A loop glutamate, set close to a cluster of cysteines, was the most distinctive residue of this site on a CpXC domain-containing protein from Actinomycetes. Beside it, a short target helix offered a glycine and a patch of leucines.

Target sequence: MDAAFDVLTRIRANRGAPQPIGERCEMCSEAIADEHQHVVNLEGRQLMCVCRGCYLLFTDTAADLRYRAIPDRYLVFEGFALDRRAWEALQIPVGLAFFFHNSTLGRTVAFYPGPAGATESELDLQAWNDIRTSDPRVDTAAADTEALLVRVPDDETASPRAYLVPIDACYEFVGRLRMMWRGFDGGQDVRSYIEGFFEQLDNRSRVVDRT

Starting minibinder, 94 residues: NNFDKFEKYSFSNIKNEDLLKQIVKAILAVMKEYGISREEYAEDSPEMKFEIFKYLEKKGLLKPKELNEKSAKEILKVVREVIEEYLKKKKKKQ

Predicted complex (target, then binder):
Amino acid sequence: MDAAFDVLTRIRANRGAPQPIGERCEMCSEAIADEHQHVVNLEGRQLMCVCRGCYLLFTDTAADLRYRAIPDRYLVFEGFALDRRAWEALQIPVGLAFFFHNSTLGRTVAFYPGPAGATESELDLQAWNDIRTSDPRVDTAAADTEALLVRVPDDETASPRAYLVPIDACYEFVGRLRMMWRGFDGGQDVRSYIEGFFEQLDNRSRVVDRT
Amino acid sequence: NNFDKFEKYSFSNIKNEDLLKQIVKAILAVMKEYGISREEYAEDSPEMKFEIFKYLEKKGLLKPKELNEKSAKEILKVVREVIEEYLKKKKKKQ
Repeated sequence: MDAAFDVLTRIRANRGAPQPIGERCEMCSEAIADEHQHVVNLEGRQLMCVCRGCYLLFTDTAADLRYRAIPDRYLVFEGFALDRRAWEALQIPVGLAFFFHNSTLGRTVAFYPGPAGATESELDLQAWNDIRTSDPRVDTAAADTEALLVRVPDDETASPRAYLVPIDACYEFVGRLRMMWRGFDGGQDVRSYIEGFFEQLDNRSRVVDRT
Repeated sequence: NNFDKFEKYSFSNIKNEDLLKQIVKAILAVMKEYGISREEYAEDSPEMKFEIFKYLEKKGLLKPKELNEKSAKEILKVVREVIEEYLKKKKKKQ
């Protein structure tokens, strides 16, 4: 059961309810652009749409805050080194998974695409530690606000890729998959969306060298 | 309506990022002085922000000619005075 993503997806759907005049900052009520920043409420994992000023109030992580500002950074790890035995031990049935550290649970959780938008995988701690050991850059991702996104191609001659993405991008991804999922394997619309999503990631991500 | 009131004074209208950061730093400093959590600010922020911006505009601090230590001190003074007055009003309504 993808309880964490299910909660986030339901909150996103509820935020689709009408607002007085366009989108508004959920803290100070000023109007905000369609493209804006988010804060995550660690209690229940709700996203909050915020203006730049309110966002800046939460960028200091020195205290135990109920809210965390979600960074606006996208990274791709050049020459990503994946421990293939560790990947197979995770038993993810598709070549795509998200990993993020949930500080409330005190552990990293893994998800992969499914009918509810994402399906939670049982995360073998040894397999996850082996993945981290193979490429320590995965530890760059901030808890609660960023995720590691790993894509493993079906073609064994193609190299696996890893991205660091903000969790609000993951929320949007999951929400879109949930809305368009059809049949057992998601259907053509899901496959096309996933392809477009990775094209956008390749265009916007800053390359992080292995060294 | 309340949204029209808040539209006049908004963080989004401050295009100078350095000025925005000075105002936010002042808000955080005063919140620390009075023990106001960021969560408490977030829940009360529409009215508090409106009052802060109104007085910053009155003092010419929303469009300063120069951003320096002097402007930061003046912004902090205004923010402190506004938050003090806001807290007095909130306490009386309890």

Every structure and outcome here reflects how a prediction model saw the interface, and none was measured at the bench.

At the start, a binder loop held that glutamate, Glu30. The binder's second helix lay across target Gly53, Leu56 and Leu57, while its third reached from target Cys28 to Tyr67. Each step changed residues in the best binder design so far and was judged against it.

## Step 1: Phe3 and Val24

Tyrosine in place of Phe3, with glycine in place of Val24, ranked worse. Phe3 had no lasting contact, but Val24 had rested on target Gly53, Leu56 and Leu57. Glycine probably removed that packing and loosened the second helix, though the variant could not be placed reliably.

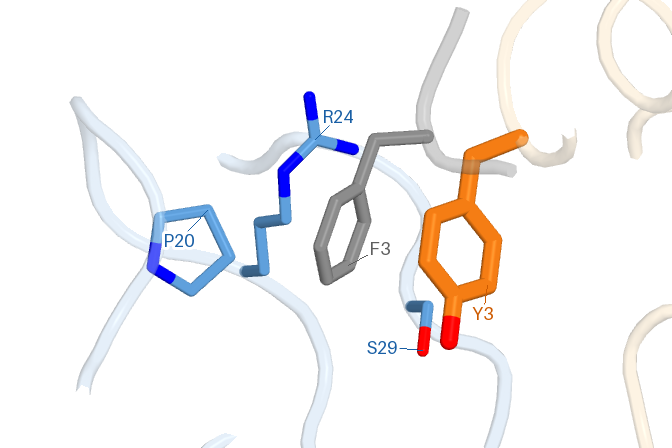
Tyrosine (orange) in place of binder Phe3 (gray), with target Pro20, Arg24 and Ser29 (blue). In every panel, a dashed line is a polar contact in that particular model; the text counts only contacts that most of the models share.

## Step 2: Phe11 and Ser12

Leucine in place of Phe11 and aspartate in place of Ser12 were predicted to diminish binding. Both original loop residues had hydrogen-bonded to target Glu30, and the ring had covered target Cys51, Gly53 and Cys54. Leucine may have filled that space poorly, while aspartate would repel the glutamate.

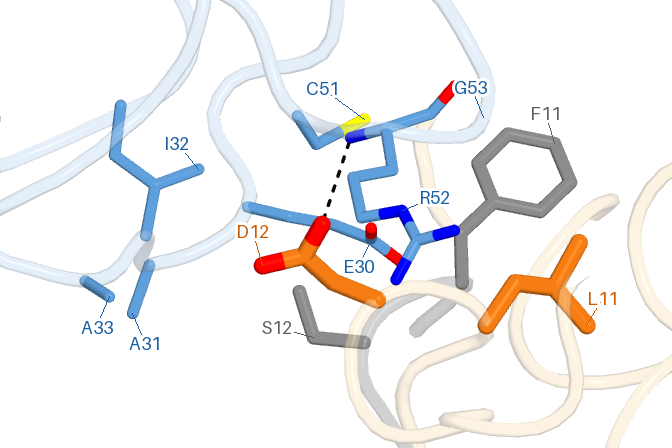
Leucine and aspartate in place of Phe11 and Ser12, with target Glu30, Cys51 and Gly53.

## Step 3: Phe11 and Lys49

With lysine in place of Phe11 and tyrosine in place of Lys49, the design ranked far worse. Lys49, on the third helix, had formed a salt bridge with target Glu30. Losing it while putting a charge into the ring's nonpolar niche plausibly hurt twice over.

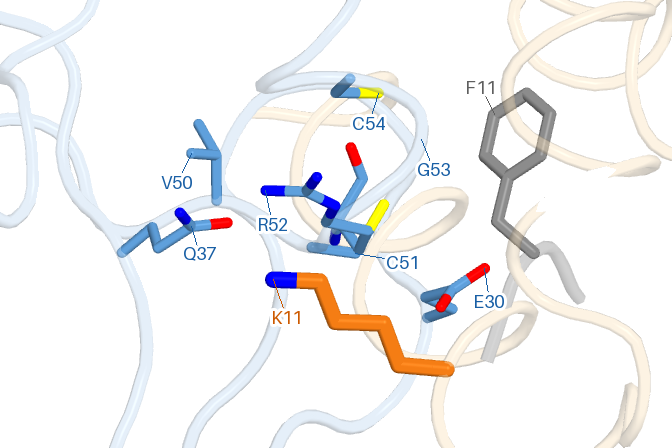
Lysine in place of Phe11, overlaid on the earlier pose, with target Glu30, Cys51, Gly53 and Cys54.

## Step 4: Glu7 and Glu17

Alanine in place of Glu7 and arginine in place of Glu17 were predicted to be damaging. These glutamates, on the first and second helices, had paired with target Arg24 and Arg52 respectively. Neither replacement could keep its salt bridge, and the arginine would probably face a like charge.

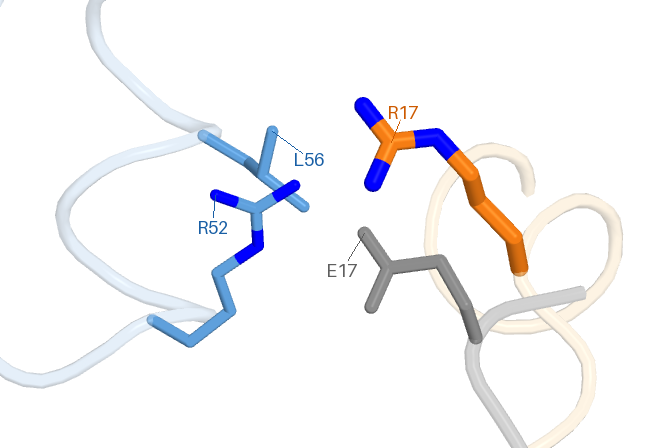
Arginine in place of Glu17, with target Arg52 and Leu56.

## Step 5: Phe6, Ile27 and Ser45

A variant with histidine in place of Phe6, valine in place of Ile27 and alanine in place of Ser45 was predicted to bind more weakly. Phe6 had only grazed target Cys28 and Ser29, and Ile27 target Leu57, while Ser45 had hydrogen-bonded to the backbone of target Met27. These contacts did not single out a cause.

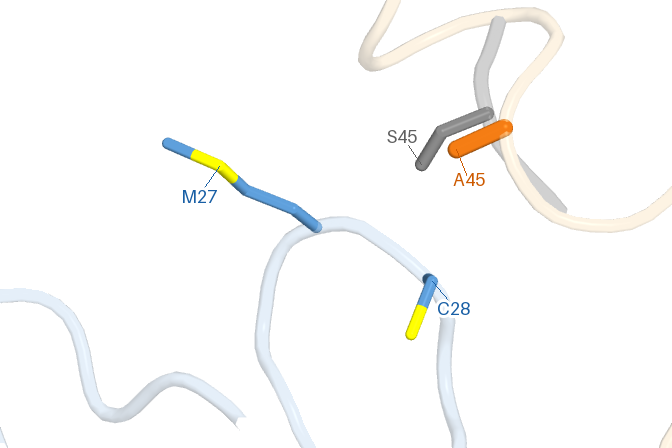
Alanine in place of Ser45, with target Met27 and Cys28.

## Step 6: Glu39 and Pro46

Tryptophan in place of Glu39, together with histidine in place of Pro46, ranked far worse. On the third helix, Glu39 had lain against target Arg66 and Tyr67, hydrogen-bonding to the arginine's backbone, and Pro46 had sat on target Cys28. The bulkier rings may have kept this helix from seating.

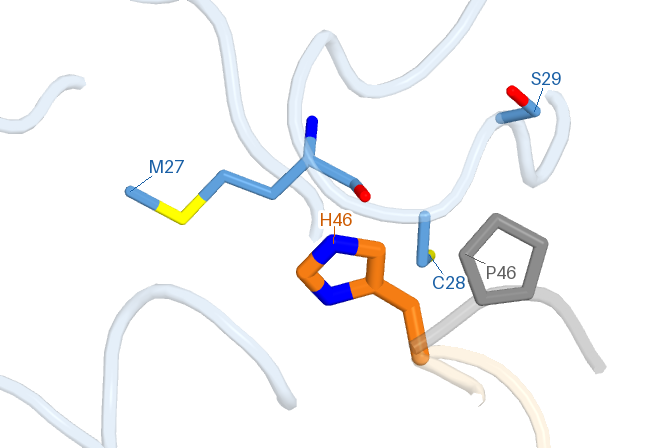
Histidine in place of Pro46, with target Met27, Cys28 and Ser29.

## Step 7: Phe6 and Glu39

Isoleucine in place of Phe6 and proline in place of Glu39 were predicted to diminish binding sharply. Phe6 had been peripheral, so suspicion fell on proline, which could not reproduce the hydrogen bond to target Arg66 and might distort the helix. The two changes were not tested apart.

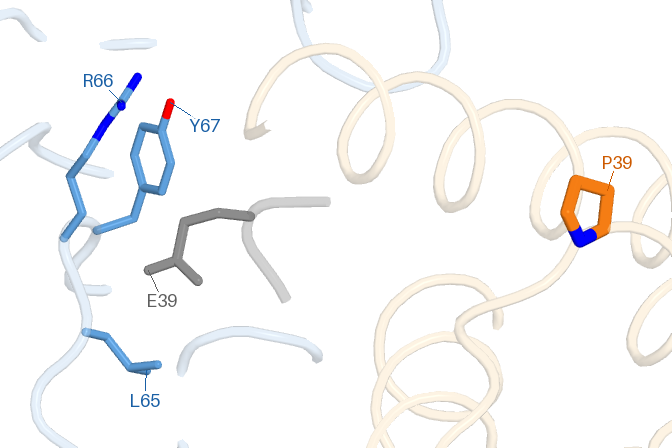
Proline in place of Glu39, overlaid on the earlier pose, with target Leu65, Arg66 and Tyr67.

## Step 8: Asn1, Phe3 and Lys21

Serine in place of Asn1, with arginine in place of both Phe3 and Lys21, was predicted to boost binding, and all three were carried forward. Position 1 still had no stable contact. Arg3 newly leaned on target Arg24, and Arg21 settled onto target Leu56, which the lysine had only brushed. The added packing may have outweighed the like charges of target Arg24 and Arg52 nearby, but no single change could be credited.

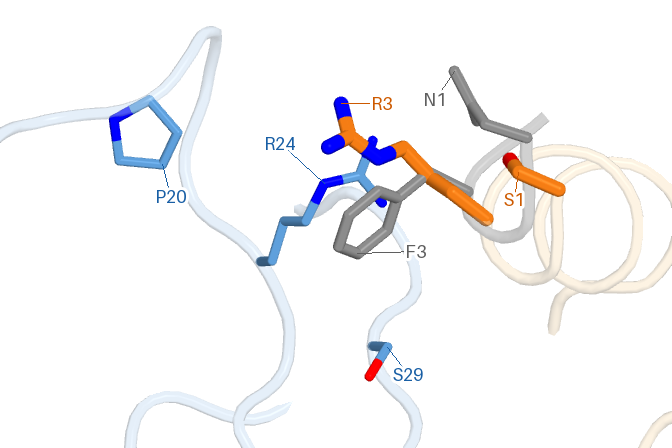
Serine and arginine in place of Asn1 and Phe3, with target Pro20, Arg24 and Ser29.

## Step 9: Phe6, Ser10 and Glu17

Tyrosine in place of Phe6, leucine in place of Ser10 and glycine in place of Glu17 ranked far worse than the step 8 design. Phe6 had no persistent contact by then, but Ser10 lay against target Glu30, where leucine may have been too large. Glycine gave up the salt bridge to target Arg52 and probably destabilized its helix.

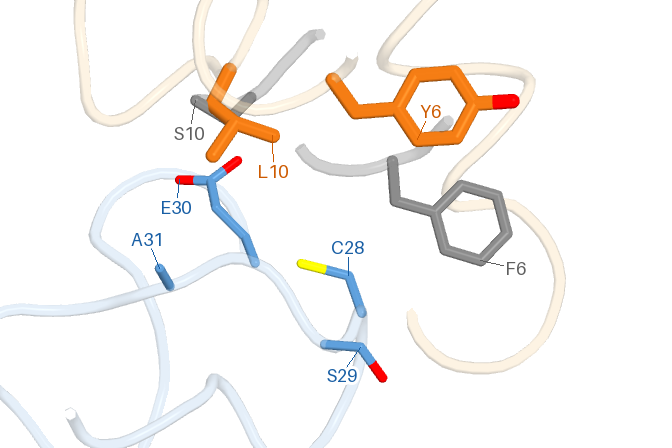
Tyrosine and leucine in place of Phe6 and Ser10, with target Cys28, Ser29 and Glu30.

## Step 10: Phe11 and Glu17

Glutamine in place of Phe11 and alanine in place of Glu17 were predicted to be severely damaging. A flexible amide was probably a poor substitute for the ring on target Cys51 and Gly53. Alanine suits a helix, but it too left no charge to pair with target Arg52.

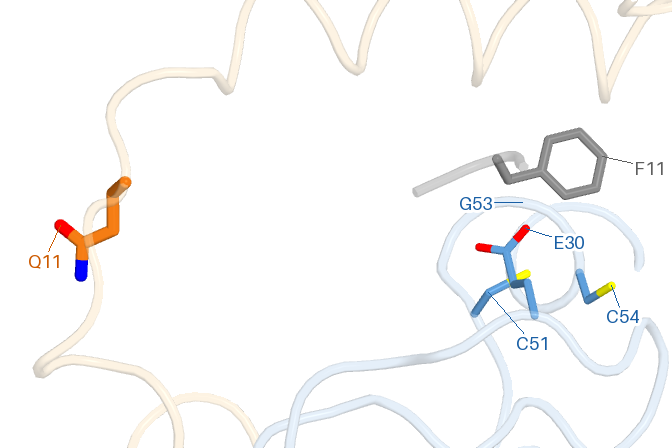
Glutamine in place of Phe11, overlaid on the earlier pose, with target Glu30, Cys51 and Gly53.

## Step 11: Ser12 and Lys49

With tyrosine in place of Ser12 and histidine in place of Lys49, the binder was predicted to bind far more weakly. Ser12 had hydrogen-bonded to target Glu30 and the backbone of target Ala31. Tyrosine probably could not fit there, and a mostly neutral histidine would hardly replace the lysine's salt bridge to the same glutamate.

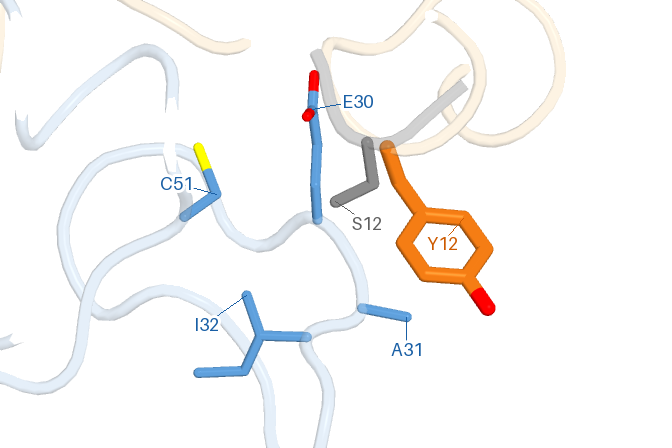
Tyrosine in place of Ser12, with target Glu30, Ala31 and Ile32.

## Step 12: Phe6, Phe11 and Val24

Serine in place of both Phe6 and Val24, plus leucine in place of Phe11, ranked far worse. Phe6 had little contact to lose. The ring over target Gly53 was gone again, however, and a hydroxyl replaced the valine's nonpolar surface against target Leu56 and Leu57, so neighboring patches probably suffered together.

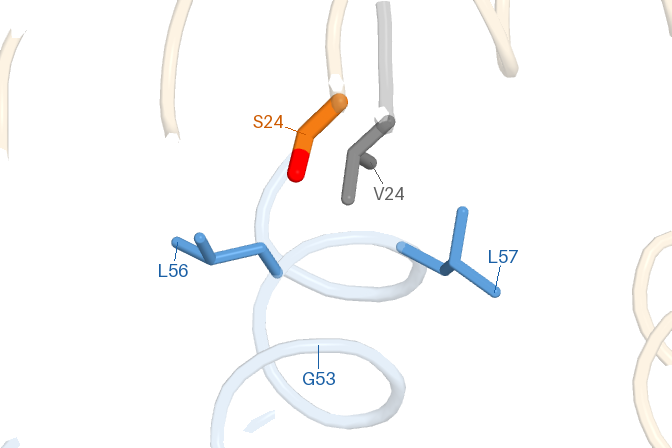
Serine in place of Val24, with target Gly53, Leu56 and Leu57.

## Step 13: Phe11, Ser12 and Val24

Histidine in place of Phe11, arginine in place of Ser12 and phenylalanine in place of Val24 were predicted to diminish binding greatly. With no dependable pose, the reasons were conjecture. Histidine may have been too polar over target Cys51 and Gly53, arginine too long for the serine's bonds to target Glu30, and phenylalanine too bulky against the target's leucines.

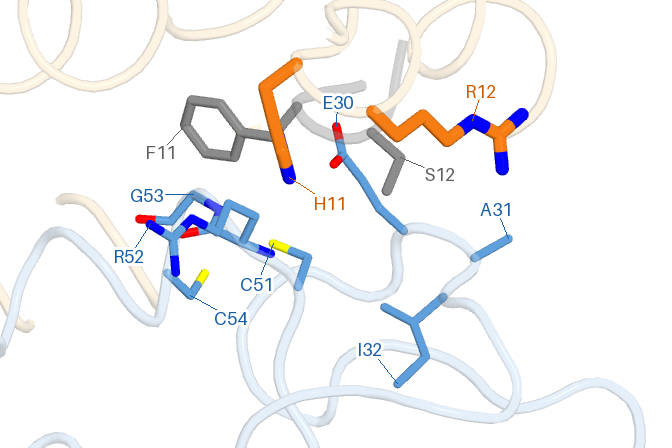
Histidine and arginine in place of Phe11 and Ser12, with target Glu30, Cys51 and Gly53.

## Step 14: Arg38 and Lys49

Methionine in place of Arg38 and asparagine in place of Lys49 were predicted to be tolerated, ranking about level, and were not kept. Arg38 had bonded to target Asp60 and the backbone of target Leu57, whereas methionine nestled against target Met27, Leu57 and Phe58. Asn49 lost the bridge to target Glu30. Elsewhere, binder Glu7 let go of target Arg24, and binder Glu39 traded its contacts with target Arg66 for a salt bridge. New packing, also from binder Leu28 and Ser45, may have offset the losses.

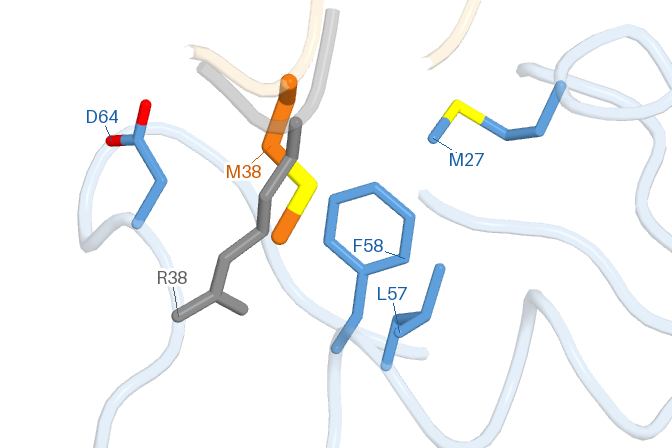
Methionine in place of Arg38, the old binder overlaid on the new pose, with target Met27, Leu57 and Phe58.

## Step 15: Glu7 and Ala42

Aspartate in place of Glu7 and valine in place of Ala42 were predicted to be advantageous, giving the best design so far. The shorter acid kept the salt bridge to target Arg24 and added a hydrogen bond to the backbone of target Ala31. Where alanine had skimmed target Met27, valine pressed against it and target Phe58, and binder Ser45 gained contact with target Cys28. Either change could have supplied the benefit.

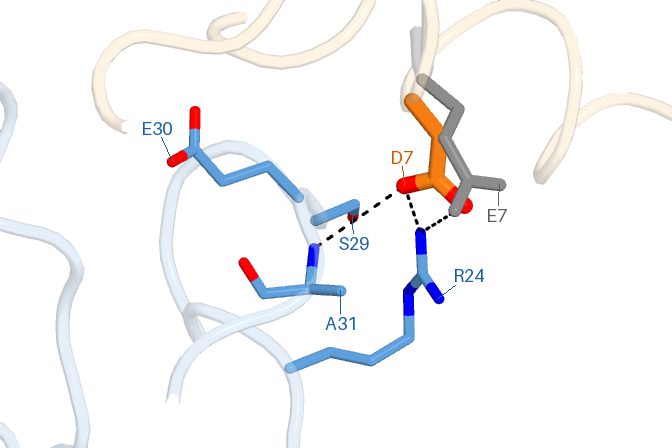
Aspartate in place of Glu7, with target Arg24 and Ala31.

## Step 16: Phe6 and Ser45

Given glutamine in place of Phe6 and alanine in place of Ser45, the design was predicted to bind more tightly, and both were kept. Glutamine made fuller contact with target Ser29, perhaps suiting that polar edge. Alanine stayed on target Cys28 but lost the hydrogen bond to target Met27. That bond thus seemed dispensable, suggesting that the setback in step 5 came from the accompanying changes or the different background.

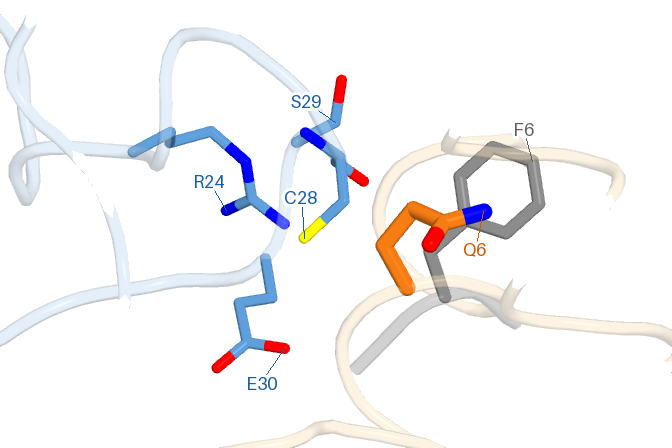
Glutamine in place of Phe6, with target Arg24, Cys28 and Ser29.

## What the predictions favored

The step 16 design was the best overall and ranked far better than the start. It carried Ser1, Arg3, Gln6, Asp7, Arg21, Val42 and Ala45.

Final sequence: SNRDKQDKYSFSNIKNEDLLRQIVKAILAVMKEYGISREEYVEDAPEMKFEIFKYLEKKGLLKPKELNEKSAKEILKVVREVIEEYLKKKKKKQ

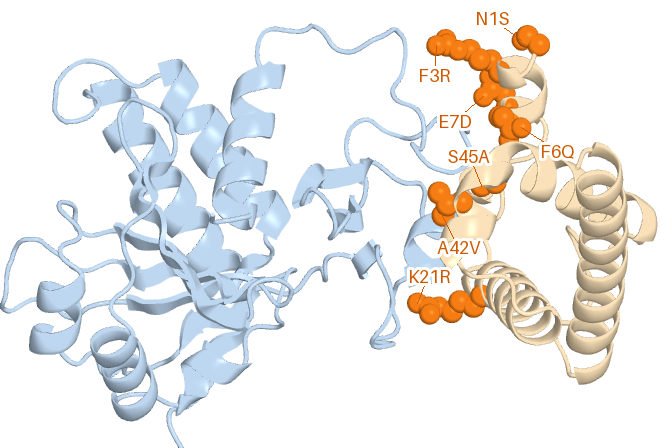
The final complex, with the target pale blue, the binder pale orange and side chains that differ from the start as orange spheres.

Because changes always came in groups, preferences at single positions remained inferences. The predictions favored a binder loop with phenylalanine at 11 over target Cys51 and Gly53, flanked by small serines at target Glu30. They favored acids at binder positions 7 and 17, facing target Arg24 and Arg52, and glutamate at 39 beside target Arg66. Compact nonpolar side chains suited position 24 on the target's leucines, and positions 42, 45 and 46 along target Met27 and Cys28. Long polar residues fitted the rim at 3, 6 and 21, while Arg38 and Lys49 could be exchanged together at little predicted cost.

The predictions disfavored designs that replaced the Phe11 ring, added bulk or charge to its loop, removed the acid at 17 or 39, or put glycine, a hydroxyl or a large ring at 24.